Engineer: The target is a bacterial FMN-binding protein related to pyridoxamine 5'-phosphate oxidase: MPDSAAHVAAIPESHRDLLERPLIMILATTLPDGTPQATPVWFHFEEGYIYLNTAVGRLKDRAIRANPYVALVVVDPENIYRYIQVRGPVVEINEEQGRAHIDYLAWRYTGAERYTSNPPDQRRVRFKIAPEKINVMG

The starting nanobody, numbered sequentially along its chain, is: EVQLVESGGGLVQPGGSLRLSCAASGFTVSGYHFSWVRQAPGKGLEWIGRIYANGNTKYNPSLQSLVTISRDNSKNTLYLQMNSLRAEDTATYYCARDGIMTKKLGYWGQGTTVTVSS

Backbone model:
């Protein structure tokens, strides 16, 4: 998928901490049949892009590949009326970095050296999301 | 830009206590893991301990009874409390943050020097 810098909106400084902290993100995807799915996910934010991870073949993976435009929200756990919502295209699908990325997320969220909660032969994929539309509250 | 600035070093007598500060700018301290590390003159780096993004801590076992790492999110600042200081605690003390996509310490302050001398 092409990377389009024309679609990258700047994250407001007032809510940047919500993407820097290891918080739970609610990711909304459109399934192949056109219906919605929302799931909690780990993520990281780097150089203006949001990165998330899932197992190859999981419903979320298939949904993103079929419909590569997502919505997400991160709520401040200390103030439920404060949140950031982002909508944007998935601009990169990276299986090669999938395992390294989920291991990093485990470190980021739990301090664990590796992600061990899945079968050893499970393949992982990293998705890169370009923020296009941003809405904040609080 | 990411910056870490240590302060609070100086001359202290044996048996004394000292609190070092690490002021962070350009990022949110509660988003990252941090370590305090020291280097005595002519020696290698010695890891003191870590504070995780979630606030939990882990210490070098040889120093655990003498040090406490803490964080004040409202001031975007980390602290190292040191007690019962000895001459061998003379060192430059650094605060360091995790890099992105790595477990290695990717951002370091310039350090603050502690001298323990009578």
């Amino acid at each position: 998928m092409p990377d389009s810098a024309a679609h990258v909106a700047a994250i407001p400084e007032s809510h940047r901490d919500l993407l820097e902290r290891p918080l739970i993100m609610i990711l909304a995807t459109t399934l192949p049949d056109g219906t919605p799915q929302a799931t909690p996910v780990w993520f990281h934010f780097e150089e203006g892009y949001i990165y998330l991870n899932t197992a190859v073949g999981r419903l979320k993976d298939r949904a993103i590949r079929a419909n590569p435009y997502v919505a997400l929200v991160v709520v401040d756990p200390e103030n439920i009326y404060r949140y950031i919502q982002v909508r944007g295209p998935v601009v990169e699908i990276n299986e090669e970095q999938g395992r390294a990325h989920i291991d990093y997320l485990a470190w980021r969220y739990t301090g664990a050296e590796r992600y061990t909660s899945n079968p050893p032969d499970q393949r992982r994929v990293r998705f890169k999301i370009a923020p296009e539309k941003i809405n904040v509250m609080g | 830009e990411v910056q870490l600035v240590e302060s609070g070093g100086g001359l202290v007598q044996p048996g004394g206590s000292l609190r070092l500060s690490c002021a962070a700018s350009g990022f949110t301290v509660s988003g990252y893991h941090f370590s305090w590390v020291r280097q005595a003159p002519g020696k290698g780096l010695e890891w003191i301990g870590r504070i995780y993004a979630n606030g939990n801590t882990k210490y070098n076992p040889s120093l655990q009874s003498l040090v406490t790492i803490s964080r004040d999110n409202s001031k975007n600042t980390l602290y190292l409390q040191m007690n019962s200081l000895r001459a061998e605690d003379t060192a430059t003390y650094y605060c360091a943050r995790d890099g992105i996509m790595t477990k290695k310490l990717g951002y370091w302050g310039q350090g603050t020097t502690v001298t323990v001398s009578s």

Analyst: Every structure here is predicted, and each verdict on binding is computed from the modelled interface, not measured.

Engineer: The first design changes the binder's Phe27 to Leu in CDR1 and Arg50 to Lys in CDR2. How does it fare?

Analyst: It is far less likely to bind, by the model, and has no reliable pose. Phe27 only grazes the target, while Arg50 rests against target Trp107. Lysine keeps the charge but may miss arginine's flat stacking surface. The start remains the template, the best design so far.

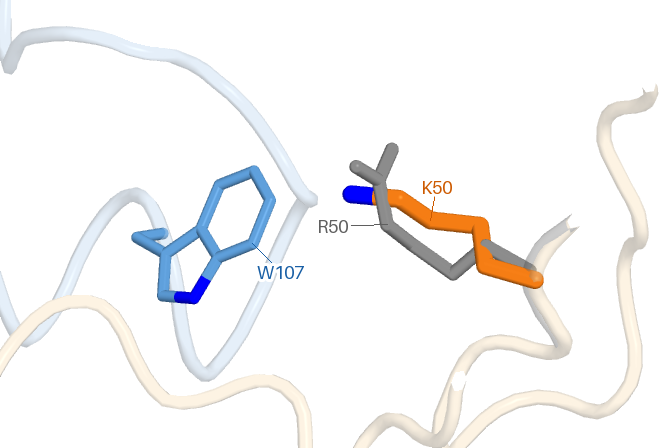
Arg50 to Lys is overlaid on the template's pose, with the old side chain gray, the new one orange and target Trp107 blue. Only one of the repeated predictions is pictured each time, with dashes for its possible hydrogen bonds; some don't hold up in repeat predictions, and the text doesn't count them.

Engineer: What about Asp98 to Glu and Lys103 to Arg, both in CDR3?

Analyst: The model rates binding less likely. In the template, Asp98 hydrogen-bonds to target Trp107, and Lys103 forms a salt bridge with target Glu113. Both charges survive, so shape or reach may matter, but the variant's placement is too uncertain to tell.

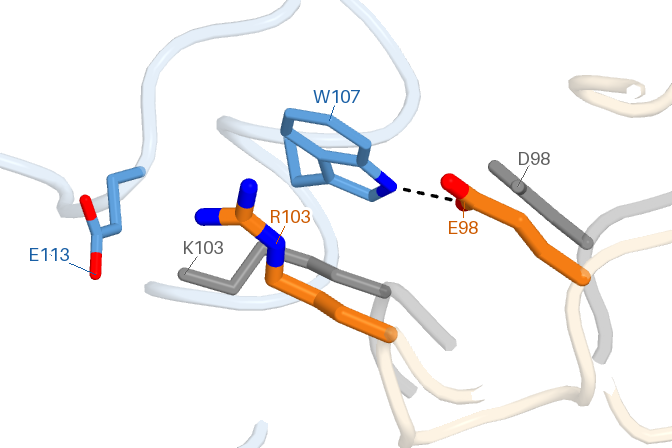
Lys103 to Arg and Asp98 to Glu appear with target Trp107 and Glu113.

Engineer: And His33 to Leu in CDR1, with Asp98 to Tyr?

Analyst: Predicted binding becomes far less likely, with no dependable pose. His33 hydrogen-bonds to the target's Trp107 backbone and lies against Trp107 and Arg108. Leucine's side chain cannot make that bond, a plausible cost.

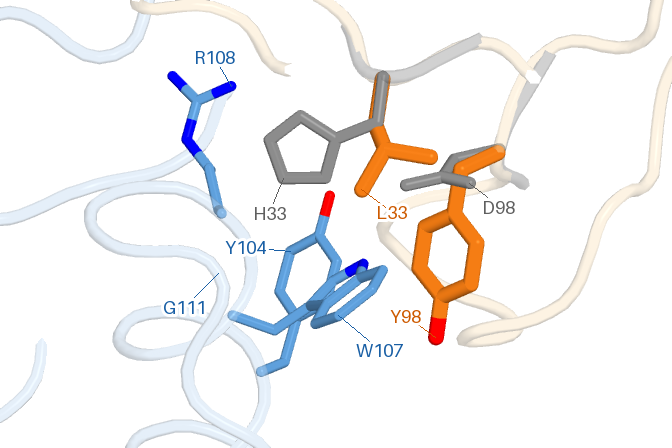
His33 to Leu and Asp98 to Tyr are overlaid on the template's pose near target Tyr104, Trp107 and Arg108.

Engineer: How about His33 to Gly, with Tyr52 to Met in CDR2?

Analyst: That design is far less likely to bind, by the model, which cannot place it firmly. It removes the histidine and the tyrosine ring that meets target Trp107 and Gly111, perhaps leaving that patch poorly covered.

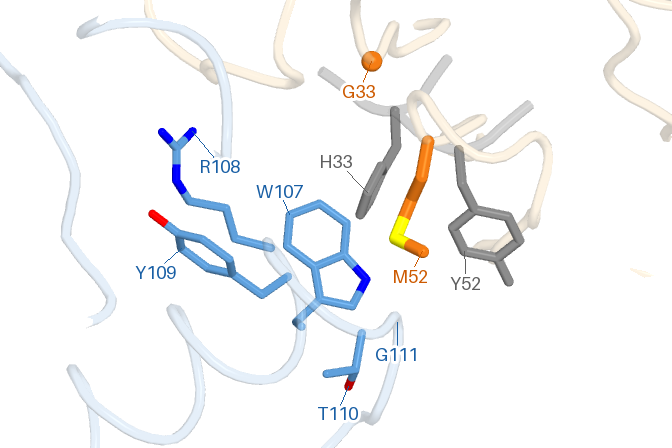
Tyr52 to Met and His33 to Gly appear beside target Trp107 through Gly111.

Engineer: What follows from Ser30 to Asn in CDR1 and Thr102 to Ile in CDR3?

Analyst: A far lower modelled chance of binding. Ser30 only brushes target Arg21 and Pro22, as Thr102 does target Tyr104 and Trp107. With no trustworthy new pose, these faint contacts don't explain the drop.

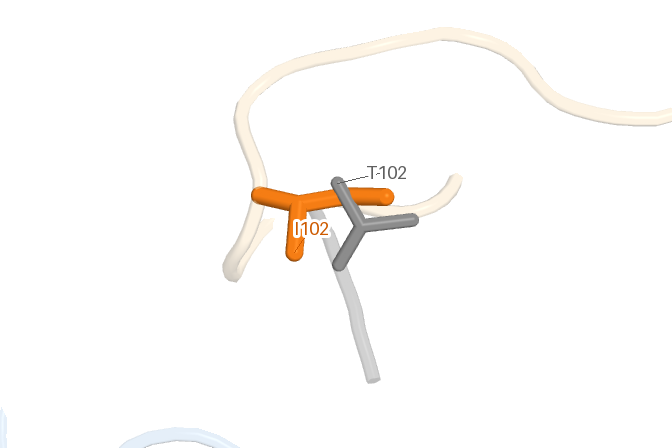
Thr102 to Ile is overlaid on the template's pose.

Engineer: And Tyr32 to Leu in CDR1, with Arg50 to Asn?

Analyst: Binding is less likely in the prediction, and the pose is uncertain. Leucine lacks the hydroxyl available for Tyr32's hydrogen bond to target Glu20, and asparagine may be too short to reach target Trp107. Either could matter.

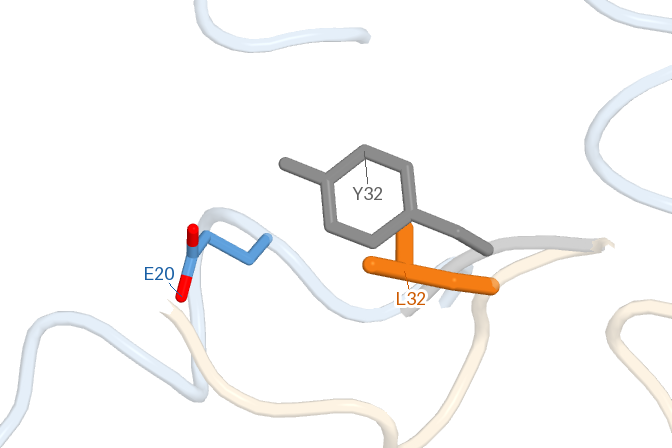
Tyr32 to Leu is overlaid on the template's pose beside target Glu20.

Engineer: What about Phe34 to Met in CDR1 and Met101 to Gln in CDR3?

Analyst: The model finds it less likely to bind and settles on no clear arrangement. Phe34 has no steady target contact, but Met101 nestles against target His44, His101 and Tyr104. A polar amide may suit those rings less well.

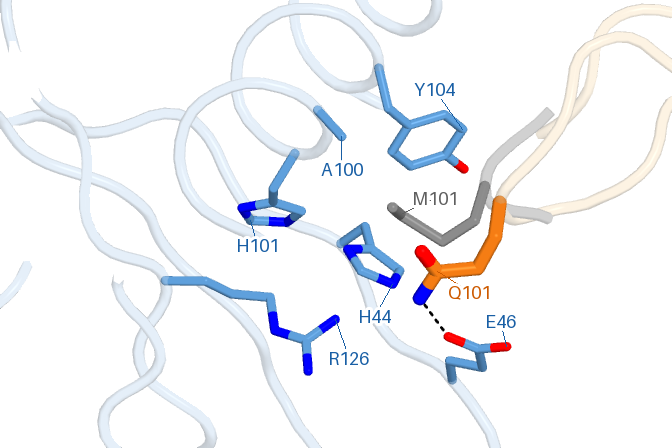
Met101 to Gln appears with target His44, His101 and Tyr104.

Engineer: How do Thr28 to Glu in CDR1 and Tyr52 to His compare?

Analyst: They make binding less likely, by the model. Thr28 touches target Asp17 and hydrogen-bonds to target Glu20, so glutamate could be repelled there. Without a reliable pose, the smaller ring at binder position 52 remains a suspect too.

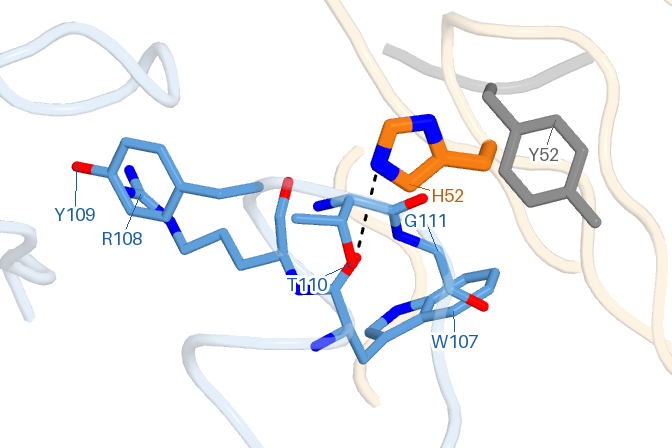
Tyr52 to His appears beside target Trp107 through Gly111.

Engineer: And His33 to Met with Met101 to Trp?

Analyst: This one is predicted to be far less likely to bind, and its placement is unresolved. Methionine cannot replace His33's hydrogen bond, and tryptophan may be too bulky for the space Met101 fills.

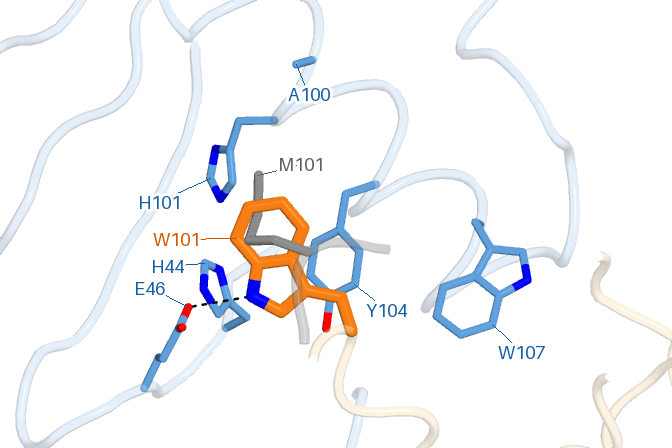
Met101 to Trp appears with target His44, His101 and Tyr104.

Engineer: What about Ile100 to Phe and Met101 to Leu, neighbours in CDR3?

Analyst: The computed chance of binding falls, with no dependable pose. Ile100 leans on target Glu46, beside the rings that hold Met101. Branched leucine may fit there less well than flexible methionine, though the pair doesn't isolate that.

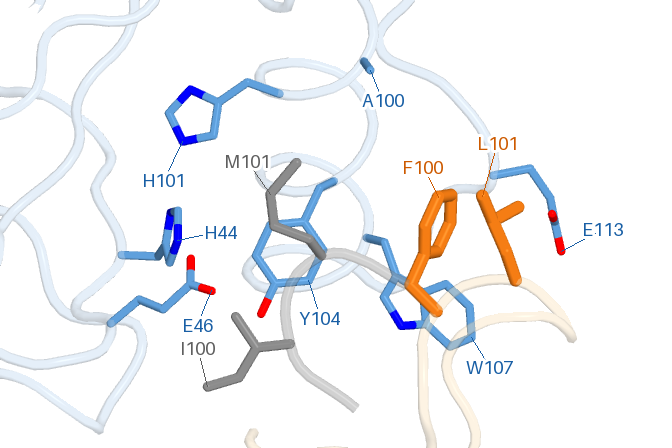
Ile100 to Phe and Met101 to Leu are overlaid on the template's pose near target His44, Glu46, His101 and Tyr104.

Engineer: And Phe34 to Leu with Lys103 to Arg?

Analyst: It is more likely to bind, by the model, and becomes the template. Arg103 keeps the packing against target Trp107 and Glu113 and the salt bridge, but loses the hydrogen bond to Glu113's backbone. Leu34, like Phe34, has no steady target contact, so contacts don't explain the gain. Since Arg103 fares worse alongside Glu98, its companion substitution seems to matter.

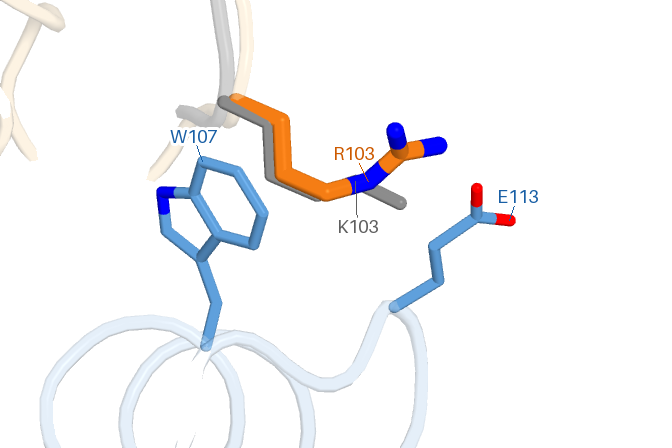
Lys103 to Arg appears with target Trp107 and Glu113.

Engineer: On that template, what do Phe27 to Arg and Gly31 to Trp do in CDR1?

Analyst: They leave binding far less likely in the model, with no clear pose. Phe27 grazes target Glu20, and Gly31 skims target Glu20, Arg21, Pro22 and Arg108. There may be no room for tryptophan where glycine sits.

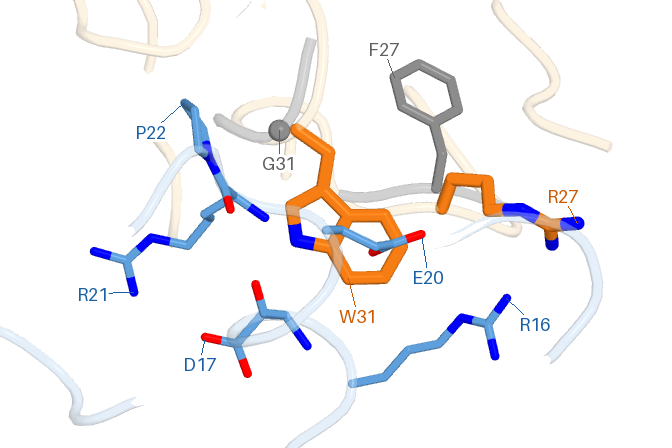
Phe27 to Arg and Gly31 to Trp are overlaid on the template's pose near target Glu20, Arg21 and Pro22.

Engineer: How about Asp98 to Tyr with Ile100 to Phe?

Analyst: The model rates this far more likely to bind, and both substitutions join the template. Tyr98 gives up the hydrogen bond to target Trp107 but still packs against it. Phe100 keeps target Glu46 and also reaches His44 and Tyr104. Elsewhere, binder Arg50 and Tyr52 leave Trp107, and Arg103 trades packing on target Glu113 for a bond to its backbone.

Broader aromatic packing plausibly drives the gain, though neither substitution is isolated. Each also appears in an earlier, weaker design, which casts suspicion on its partner there, Leu33 or Leu101, although the template differs too.

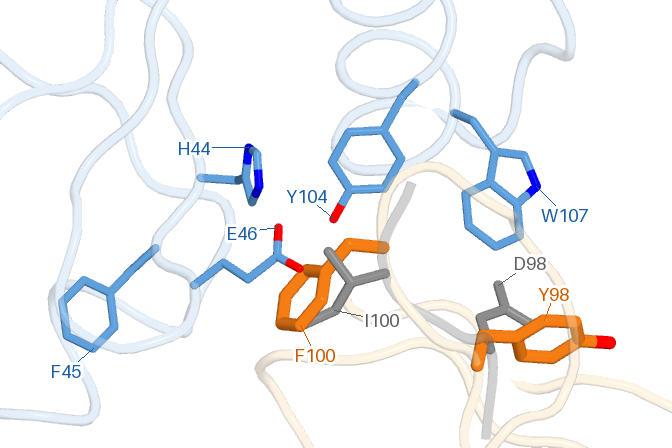
Ile100 to Phe and Asp98 to Tyr appear with target His44, Glu46, Tyr104 and Trp107.

Engineer: And Tyr52 to His, with Gly99 to Trp in CDR3?

Analyst: Far less likely to bind, by the model, and not reliably placed. Tyr52 rests on target Gly111, while Gly99 just brushes target Tyr104 and Trp107. Tryptophan might crowd the interface or distort the loop between binder Tyr98 and Phe100.

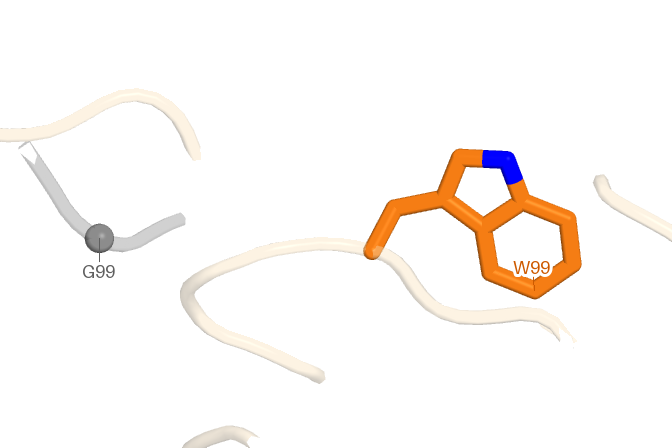
Gly99 to Trp is overlaid on the template's pose.

Engineer: What about Thr28 to Tyr, with Asn54 to Ser in CDR2?

Analyst: The predicted likelihood of binding drops sharply. Tyr28 adds packing on target Arg16 and keeps its backbone bond to target Glu20, but the side-chain bonds from Thr28 and Tyr32 to Glu20 disappear. Ser54 loses asparagine's faint touch on target Tyr109 and Thr110, while binder Arg103 regains packing on target Glu113. The extra packing apparently cannot replace the lost hydrogen bonds.

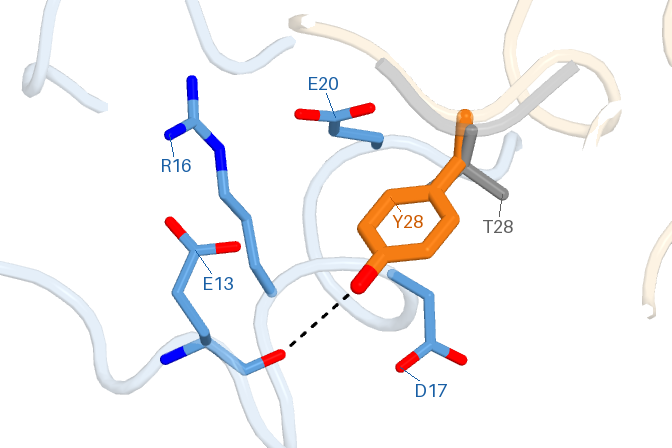
Thr28 to Tyr appears with target Arg16, Asp17 and Glu20.

Engineer: And Phe100 to Tyr with Met101 to Ala?

Analyst: By the model, binding is far less likely, with no firm pose. Alanine is probably too short for Met101's contacts with target Ala100, His101 and Tyr104. Tyrosine also adds a hydroxyl that may fit poorly near target His44 and Glu46.

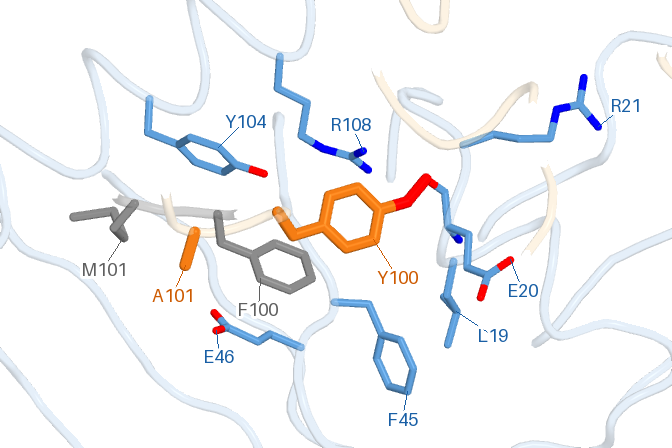
Phe100 to Tyr and Met101 to Ala appear with target Phe45, Glu46 and Tyr104.

Engineer: How do Ser30 to Phe and Tyr98 to Leu fare?

Analyst: Their modelled chance of binding is far lower, and the arrangement is uncertain. Leucine removes the ring lying against target Trp107, while phenylalanine adds bulk where Ser30 skims target Arg21 and Pro22. Either could be responsible.

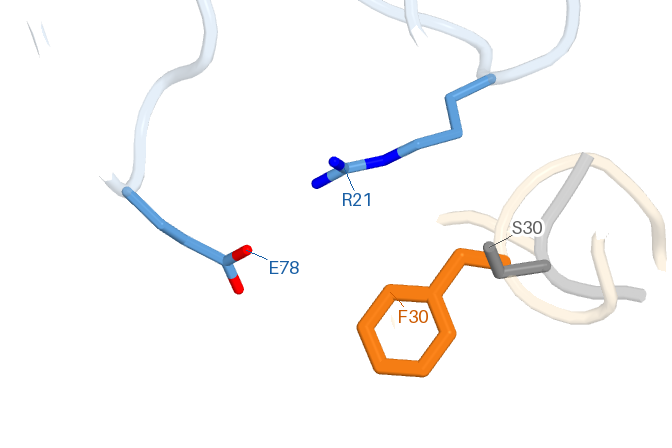
Ser30 to Phe appears with target Arg21 and Glu78.

Engineer: What about His33 to Trp with Phe100 to His?

Analyst: The model judges it far less likely to bind and cannot position it reliably. Tryptophan may overfill His33's site by target Trp107 and Arg108, and the smaller, more polar histidine may cover target His44, Glu46 and Tyr104 less well than Phe100.

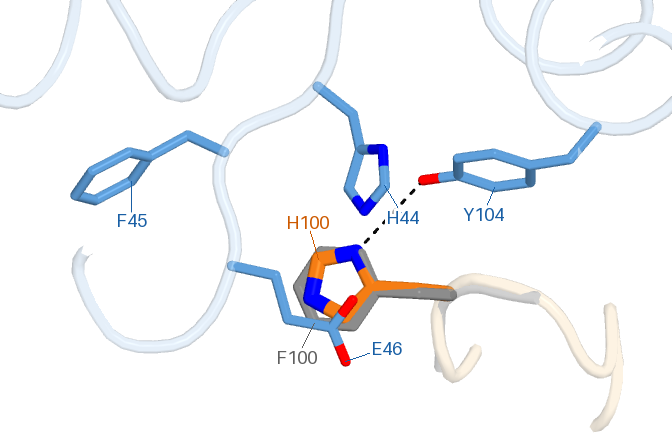
Phe100 to His appears with target His44, Glu46 and Tyr104.

Engineer: Which design ranks highest overall?

Analyst: The one carrying Phe34 to Leu, Asp98 to Tyr, Ile100 to Phe and Lys103 to Arg: EVQLVESGGGLVQPGGSLRLSCAASGFTVSGYHLSWVRQAPGKGLEWIGRIYANGNTKYNPSLQSLVTISRDNSKNTLYLQMNSLRAEDTATYYCARYGFMTRKLGYWGQGTTVTVSS

It is far more likely to bind than the start, by the model, and its interface is predicted with moderate confidence.

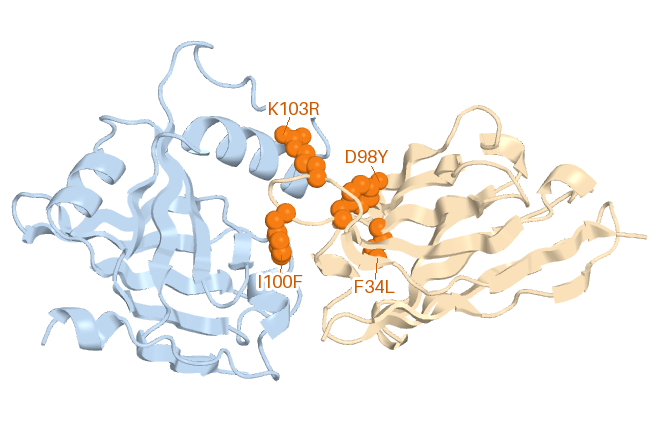
The final complex shows the target in pale blue and the binder in pale orange, with side chains that differ from the start as orange spheres.

Engineer: What does this target want from a binder?

Analyst: The predictions favor aromatic side chains in CDR3, with Tyr98 against target Trp107 and Phe100 against target His44, Glu46 and Tyr104. They favor flexible, nonpolar Met101 on target Ala100, His101 and Tyr104, and a positive charge at binder position 103, where arginine pairs with target Glu113 and bonds to the backbones of target Asp103 and Glu113.

In CDR1 they favor hydrogen bonding, from Thr28 and Tyr32 to target Glu20, from His33 to the target's Trp107 backbone, and from Gly31's backbone to target Arg108. In CDR2, Tyr52 and Ala53 cover target Gly111 and Pro22.

Every design that replaces binder His33, Tyr52 or Met101 ranks lower, as do those with acid or bulk at position 28 or larger residues at 30, 31 or 99. Because the substitutions come in pairs, each warning is an inference, but the predictions favor keeping those residues while extending aromatic contact at 98 and 100.